The target is a bacterial protein containing a DUF433 domain. Its binding site is mostly helical, with a few loops alongside, and mixes exposed hydrophobic side chains with charged ones.

Target sequence: MERTKVKQRHPLIVKRRDICGGRPTIAGTRIKVSQIVLEYEHLGWTPDEIVRAHPHLTLSQIHAALAYYYDHPEEINEEMRESEELVESLKGEYAKRPTAEAV

The starting design is a helical minibinder of 84 residues: MLDEVDAFLKELKELLDSTDISDRKQDIFYILYIQMHSAVKEVERAARAASKDSDDSEREVRKAMKKAQKLLKEESALVKLLTQ

The predicted pose of the binder on its target:
């Protein structure tokens, strides 16, 4: 019995500790799967529009990122939530500073 | 107002395309980019509905535009702080 399907399910998506903290990225780039998902799901961009925003990517890579997301939605959704929480925390810190432009 | 938002989104995209920022800053700037784009989509959606001559629709456009203006000021200041 061959076991190749598990190890090659997402060959264009990698997790390397030294790239974006080990979050899923498109192999050979620093483009996270979550970035592609935000553009596709939140901005409503088509794959063609997404590839125009990332001139070093192919349609194959865009679709690979989306395929990974739909196989691992909890993982990617949690990553996006963590980034949103980081942004919310920073906005709170900024609001507490006396006149930010004086800094 | 939308001209200032478009200028901000262009500047933010240039920062995101740069390889000079840390992973943490890229995470932050990307969320800001998505949030601002989403606010613009809300204005566009409300403007399309207002073409149906409704007072409620006109108020929804004003609310969406004020939300976008507030977000622009907040996010522009944060980007400036983080790019020092």
């Amino acid at each position: 019995m061959e076991r190749t399907k598990v190890k090659q399910r997402h060959p264009l998506i990698v997790k390397r500790r030294d790239i974006c903290g080990g979050r899923p990225t498109i192999a050979g780039t620093r483009i996270k799967v979550s970035q592609i998902v935000l553009e596709y799901e939140h901005l409503g961009w088509t794959p063609d529009e997404i590839v125009r925003a990332h001139p070093h990517l192919t349609l194959s890579q865009i679709h690979a990122a989306l395929a990974y997301y739909y196989d691992h939605p909890e993982e990617i959704n949690e990553e996006m939530r963590e980034s949103e929480e980081l942004v919310e925390s920073l906005k709170g810190e900024y609001a507490k500073r006396p006149t930010a432009e004086a800094v | 107002m939308l001209d200032e938002v478009d200028a901000f989104l262009k500047e933010l995209k240039e920062l995101l395309d740069s390889t000079d920022i840390s992973d943490r800053k890229q995470d932050i700037f990307y969320i800001l980019y998505i949030q601002m784009h989403s606010a613009v989509k809300e204005v566009e959606r409300a403007a399309r509905a207002a073409s149906k001559d409704s007072d409620d629709s006109e108020r929804e456009v004003r609310k969406a535009m004020k939300k976008a203006q507030k977000l622009l000021k907040e996010e522009s200041a944060l980007v400036k702080l983080l790019t020092q």

Every structure here is a model, and every effect on binding is predicted by computation rather than measured.

The binder's second helix supplies most of the starting interface. Its Y30, I34 and H37 meet a target patch formed by L38, E39 and L43, while its R24, I28 and I31 lie along the target helix carrying S83, L86, V87 and L90. The binder's D23 and D27 pair with basic target residues, and its third helix reaches the target's K91 and Y94. Substitutions always refer to the binder, and each trial is built on the running best and compared with it.

Trial 1 makes K13Y/D23I/I34Y, and computed binding goes down sharply. Binder Y13 keeps the hydrogen bond to the target's A53 backbone and adds packing against A53 and H54. Binder I23 trades a salt bridge with target R30 for contact with C20, while binder Y34 reaches target H42 as well as L38 and L43. The lost charge pair or the bulkier rings could be responsible, but the three changes cannot be separated.

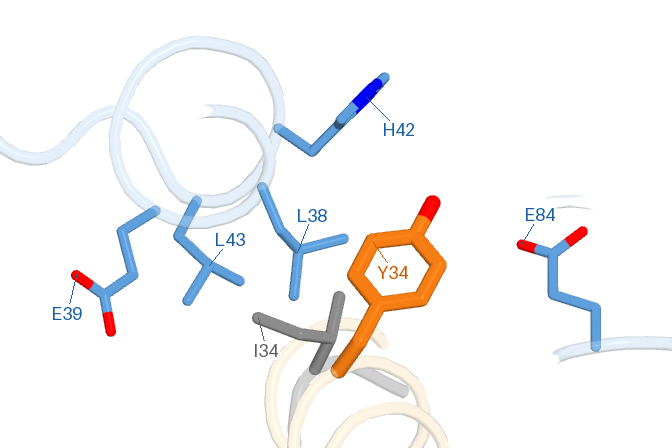
I34Y near target L38, H42 and L43, with the old side chain in gray, the new one in orange and target residues in blue. These views use one predicted model apiece and draw its polar contacts as dashes; some don't hold up in repeat predictions, and the text doesn't count them.

With I31H/Y33F/L78D in trial 2, computed binding falls steeply, and the complex can no longer be modelled reliably. Binder I31 ordinarily rests against target S83, E84 and V87, whereas binder Y33 and L78 only graze the target. A polar ring at the well-packed position 31 is a plausible culprit, though it is not tested alone.

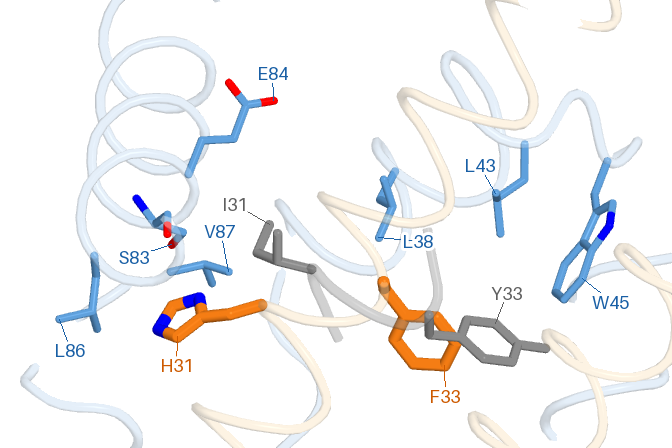
I31H and Y33F, with target W45, S83, E84 and V87.

Trial 3 tries I28F alone, and computed binding goes down by a large margin. The isoleucine sits against target L86, V87 and L90, and the phenylalanine keeps only V87 and L90. Binder L82 gains contact with target Y94, but binder E75 loses its salt bridge to target K91. The ring probably takes too much room, shifting how the helices meet.

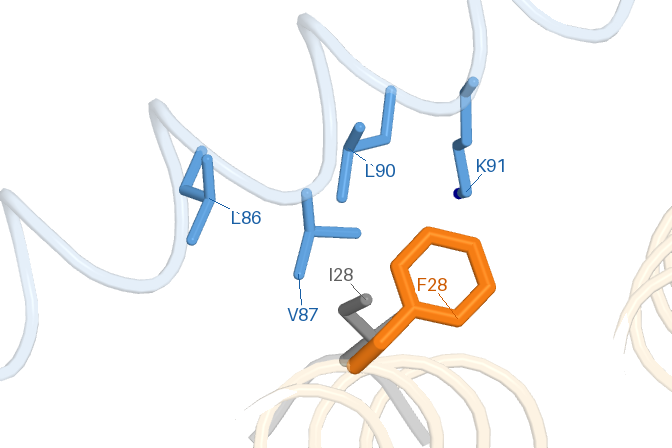
I28F beside target L86, V87 and L90.

Computed binding goes down with D23F/E74W/A77R in trial 4. Binder F23 lies against target C20 and G21 instead of pairing with R30, and binder W74 leaves target K91 for Y94 and A95. Binder R77 gives up the alanine's contact with target Y94 and merely brushes residues farther along. The new aromatic contacts apparently do not make up for what is lost.

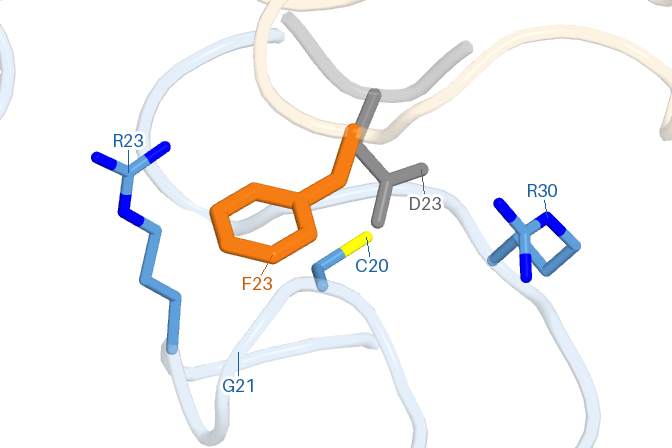
D23F near target C20, G21 and R30.

In trial 5, I34L lowers computed binding. Both side chains meet target L38 and L43, and binder Q35 even gains a hydrogen bond to target E88, so the contacts do not explain the drop. Isoleucine branches closer to the backbone than leucine, and that shape may fit this patch better.

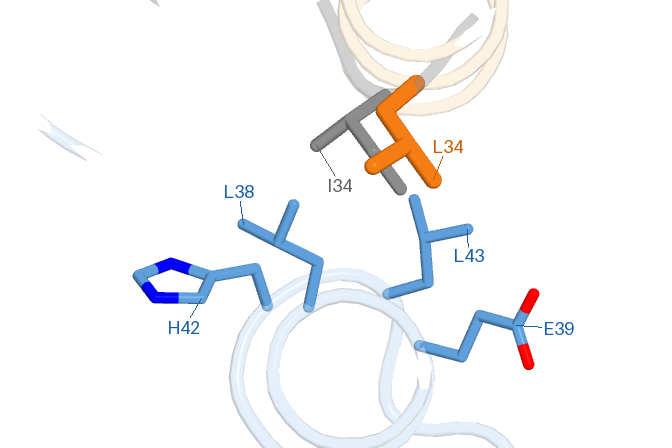
I34L beside target L38 and L43.

Trial 6 makes E75N, and computed binding goes up. On the binder's third helix, a salt bridge to target K91 becomes a hydrogen bond to the same lysine. Binder E74 already provides an opposite charge there, so a neutral amide may keep a useful contact without crowding two acids together. E75N is carried forward. In this new running best, binder D23 is modelled against target C20 rather than R30.

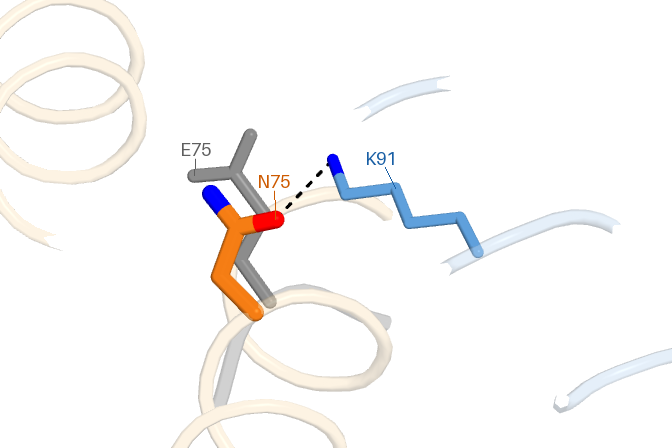
E75N beside target K91.

D23K/I34M/Q35A, in trial 7, sends computed binding far down and leaves no dependable model of the complex. The substitutions put a positive charge near the target's basic R23 and R30, replace the isoleucine that meets target L38 and L43, and remove the binder amide that hydrogen bonds to target K91. Any of these could contribute.

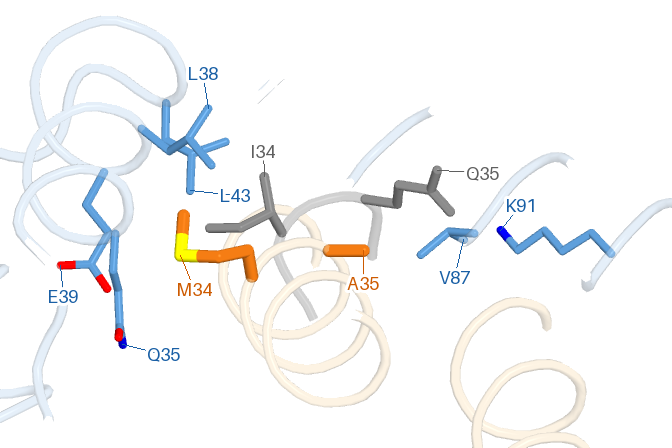
I34M and Q35A, with target L38, L43 and K91.

For E74Y in trial 8, computed binding goes down. The glutamate's salt bridge with target K91 gives way to a ring resting against target Y94. Because this substitution comes alone, it suggests that pairing with the lysine is worth more at position 74 than aromatic packing.

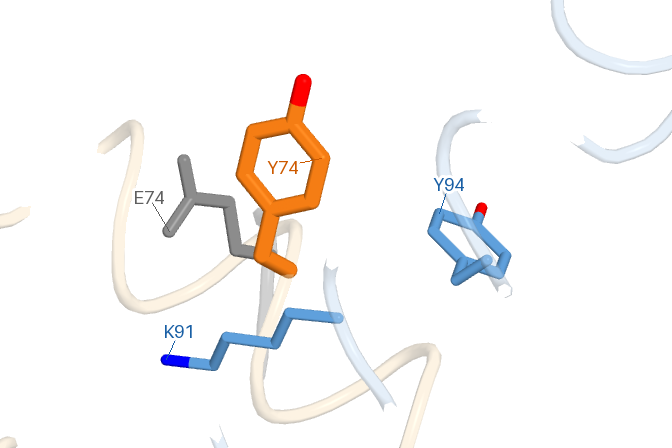
E74Y with target K91 and Y94.

Trial 9, D27P, leaves computed binding about the same. The aspartate's salt bridges to target R23 and K32 disappear, and the proline only skims K32 and S83. Binder R24 also leaves target L86, while binder Q26 and K13 gain hydrogen bonds to target K32 and the A53 backbone. Those gains may offset the losses, or the salt bridges may add little. D27 stays in the running best.

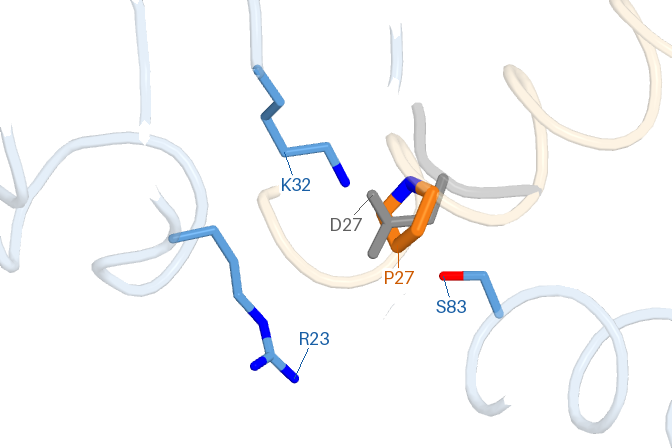
D27P near target R23, K32 and S83.

Computed binding drops heavily in trial 10, with D23E/N75Y/A77N. Binder E23 adds hydrogen bonds to the backbone of target C20 and G21. Binder Y75 leans on target K91 without the asparagine's hydrogen bond, and binder Q35 loses its bond to that lysine too. Binder N77 leaves target Y94, which binder L78 and L81 now meet. Weaker polar contact with the lysine is one possible cause.

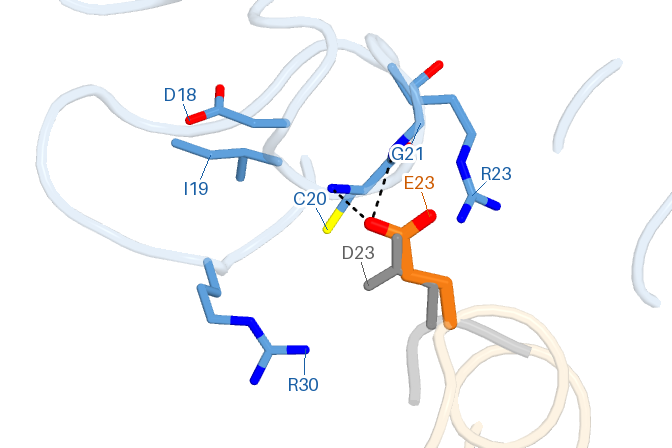
D23E beside target C20 and G21.

Trial 11 introduces K41F, and computed binding holds roughly level. The lysine hydrogen bonds to the backbone of target L43, while the phenylalanine finds no lasting partner. That bond, at the edge of the interface, appears to be dispensable. The substitution is not kept.

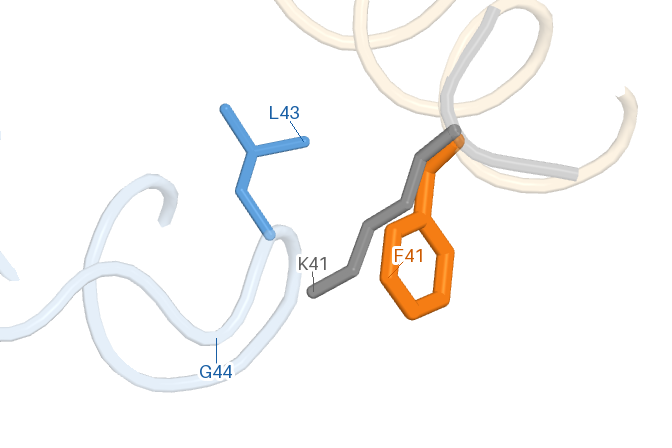
K41F near target L43 and G44.

With L71Q in trial 12, computed binding is essentially unchanged. The leucine only grazes target K91 and the glutamine makes no consistent contact, so there is probably little to gain or lose in this exchange. The running best keeps L71.

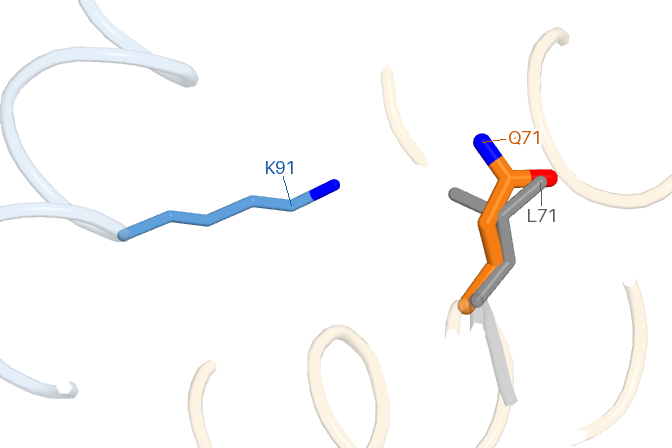
L71Q near target K91.

Trial 13 combines I31V/L32F/E74P, and computed binding goes down a long way. The shorter binder V31 keeps target S83 and V87 but loses E84, while binder F32 extends from target V87 to K91. Binder P74 forfeits the salt bridge to that lysine and may also disturb its own helix. Binder Q35 and A77 lose their contacts with target K91 and Y94, respectively, leaving several candidate causes.

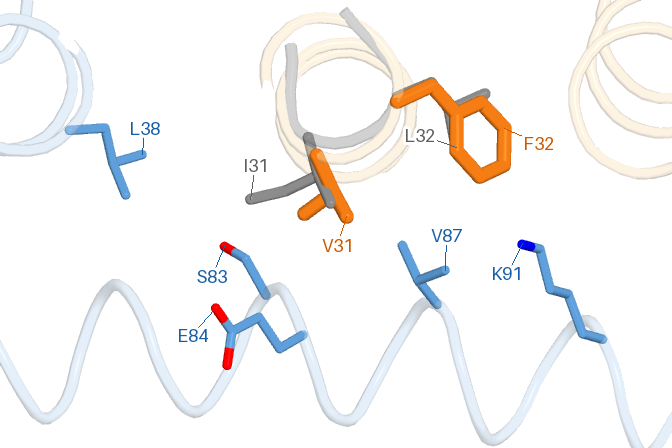
I31V and L32F, with target S83, E84, V87 and K91.

I28V/L32V/R48D, in trial 14, makes little difference to computed binding. Binder V28 holds target L86 and V87 but falls short of L90, binder V32 loosens its contact with target V87, and position 48 has no regular partner either way. Binder L78 and L81 settle against target K91 and Y94, perhaps compensating. A smaller side chain at 28 seems easier to accommodate than the earlier ring. None of these substitutions is kept from this trial.

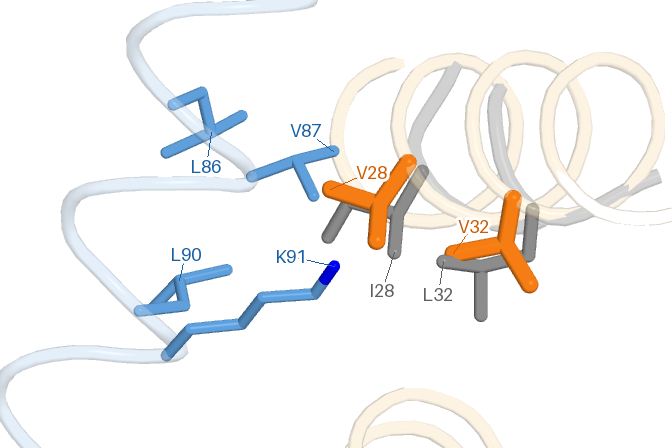
I28V and L32V, with target L86, V87 and L90.

In trial 15, computed binding goes down with R24F/L32V/N75S. Binder F24 meets target L86 just as the arginine does, and binder V32 again draws back from target V87. Binder S75 loses the hydrogen bond to target K91, probably because it is too short. That loss may matter, although it is not isolated, and new hydrogen bonds from binder K13, D23 and Q35 do not rescue the design.

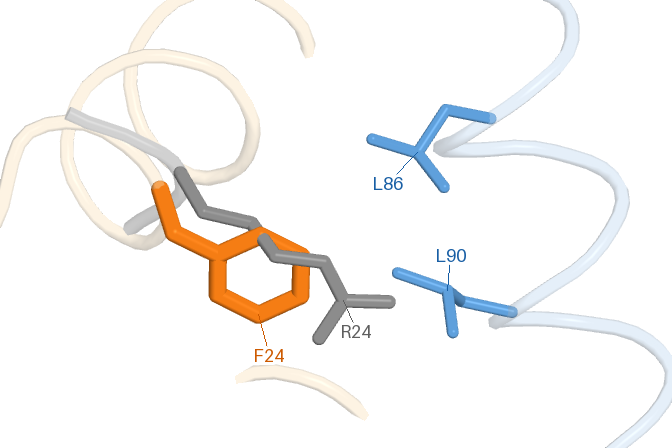
R24F near target L86 and L90.

Trial 16 makes Q26F/I28V/L81A, and computed binding goes up. Binder Q26 has only glancing contacts, whereas F26 rests against the target's Q35. Binder V28 this time meets target L86, V87 and L90, and the small binder A81 sits against target Y94, which the leucine only brushes. A ring filling spare room, with smaller side chains allowing a close approach elsewhere, could explain the gain, but none can be credited alone. All three are carried forward, and binder D23 again pairs with target R30.

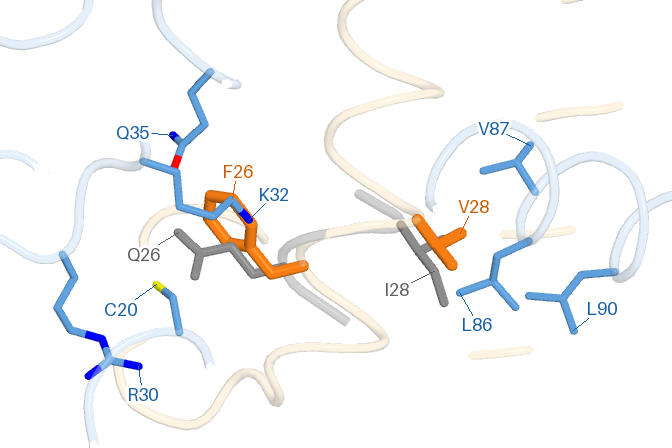
I28V and Q26F, with target Q35, L86, V87 and L90.

With D23P/F26I/Q35F in trial 17, computed binding goes down markedly. Binder P23 loses the salt bridge to target R30, and binder I26 loses the packing against target Q35, neither finding a new partner. Binder F35 swaps a hydrogen bond to target K91 for contact with E84, an acid likely to suit a hydrophobic ring poorly.

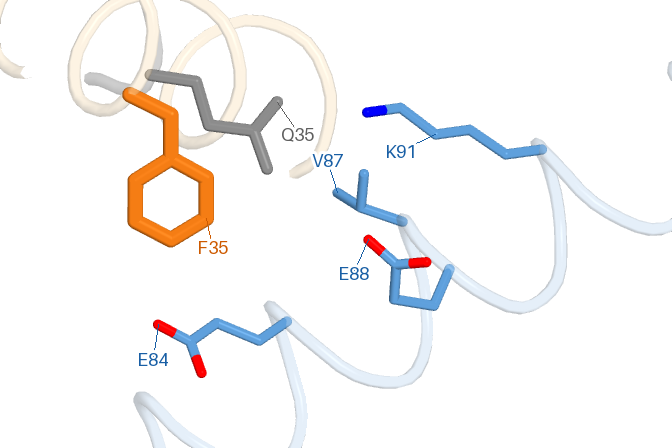
Q35F near target E84 and K91.

Trial 18 tests I31T, and computed binding goes down. The threonine retains target V87 but loses the isoleucine's contacts with S83 and E84. It branches in the same way but is shorter and more polar, which suggests that position 31 needs enough hydrophobic length to span this stretch of helix.

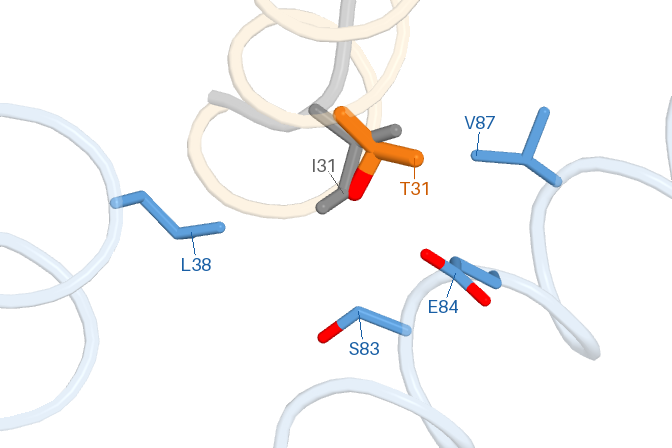
I31T beside target S83, E84 and V87.

Computed binding falls sharply with I31W/L32W/Q35W in trial 19. Binder W31 keeps the old contacts, adds target L38 and M80, and hydrogen bonds to S83. Binder W32 remains marginal, while binder W35 lies against target E84 and V87. Both position 35 and binder N75 lose their hydrogen bonds to target K91, so the added bulk may come at the expense of the polar contacts there.

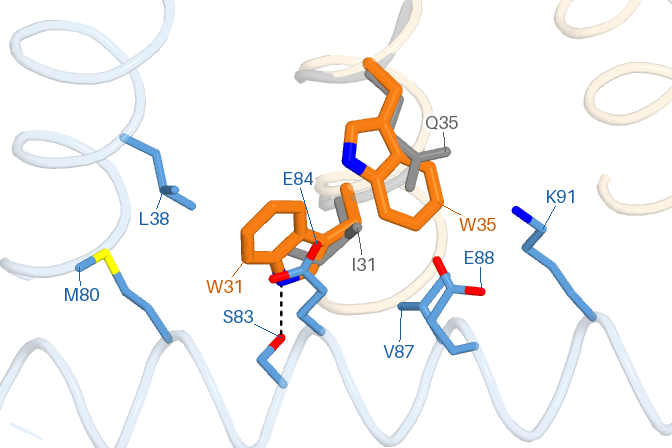
I31W and Q35W, with target L38, M80, S83, E84, V87 and K91.

The best design overall comes from trial 16 and differs from the start by Q26F/I28V/E75N/L81A. Its computed binding is higher than that of the start, and its interface is modelled with confidence.

Final sequence: MLDEVDAFLKELKELLDSTDISDRKFDVFYILYIQMHSAVKEVERAARAASKDSDDSEREVRKAMKKAQKLLKENSALVKALTQ

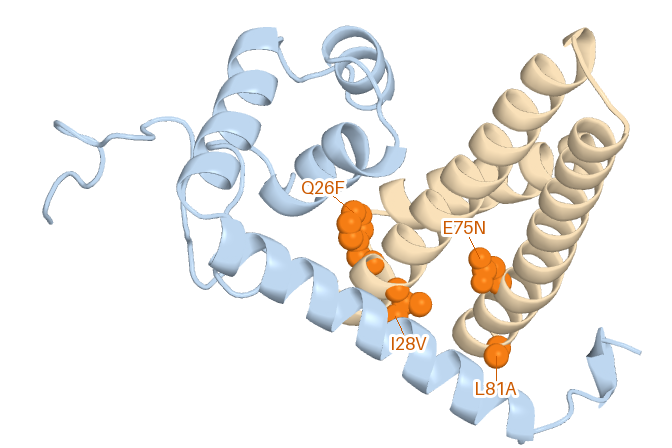
The final complex, with the target in pale blue, the binder in pale orange and the side chains that differ from the start as orange spheres.

Against this target, the predictions favor medium-sized, branched hydrophobic side chains along the binder's second helix. Position 28 suits valine or isoleucine against target L86, V87 and L90. Isoleucine does best among the residues tried at 31, against target S83, E84 and V87, and at 34, against target L38 and L43. Binder Y30 also packs there and hydrogen bonds to target E39, though it is never varied. Binder F26 against target Q35 and binder A81 against target Y94 are favored as a set with V28.

The predictions also favor polar partners around target K91: glutamate at binder position 74, asparagine at 75 and, less directly supported, glutamine at 35. Aspartate at 23 is the safer choice, since every replacement appears in a design with lower computed binding, though always alongside other substitutions. Positions 27, 41 and 71 tolerate the changes tried. The predictions argue against a large ring at 28, a shorter polar residue at 31, leucine at 34, and giving up polar contacts with target K91 for extra hydrophobic bulk.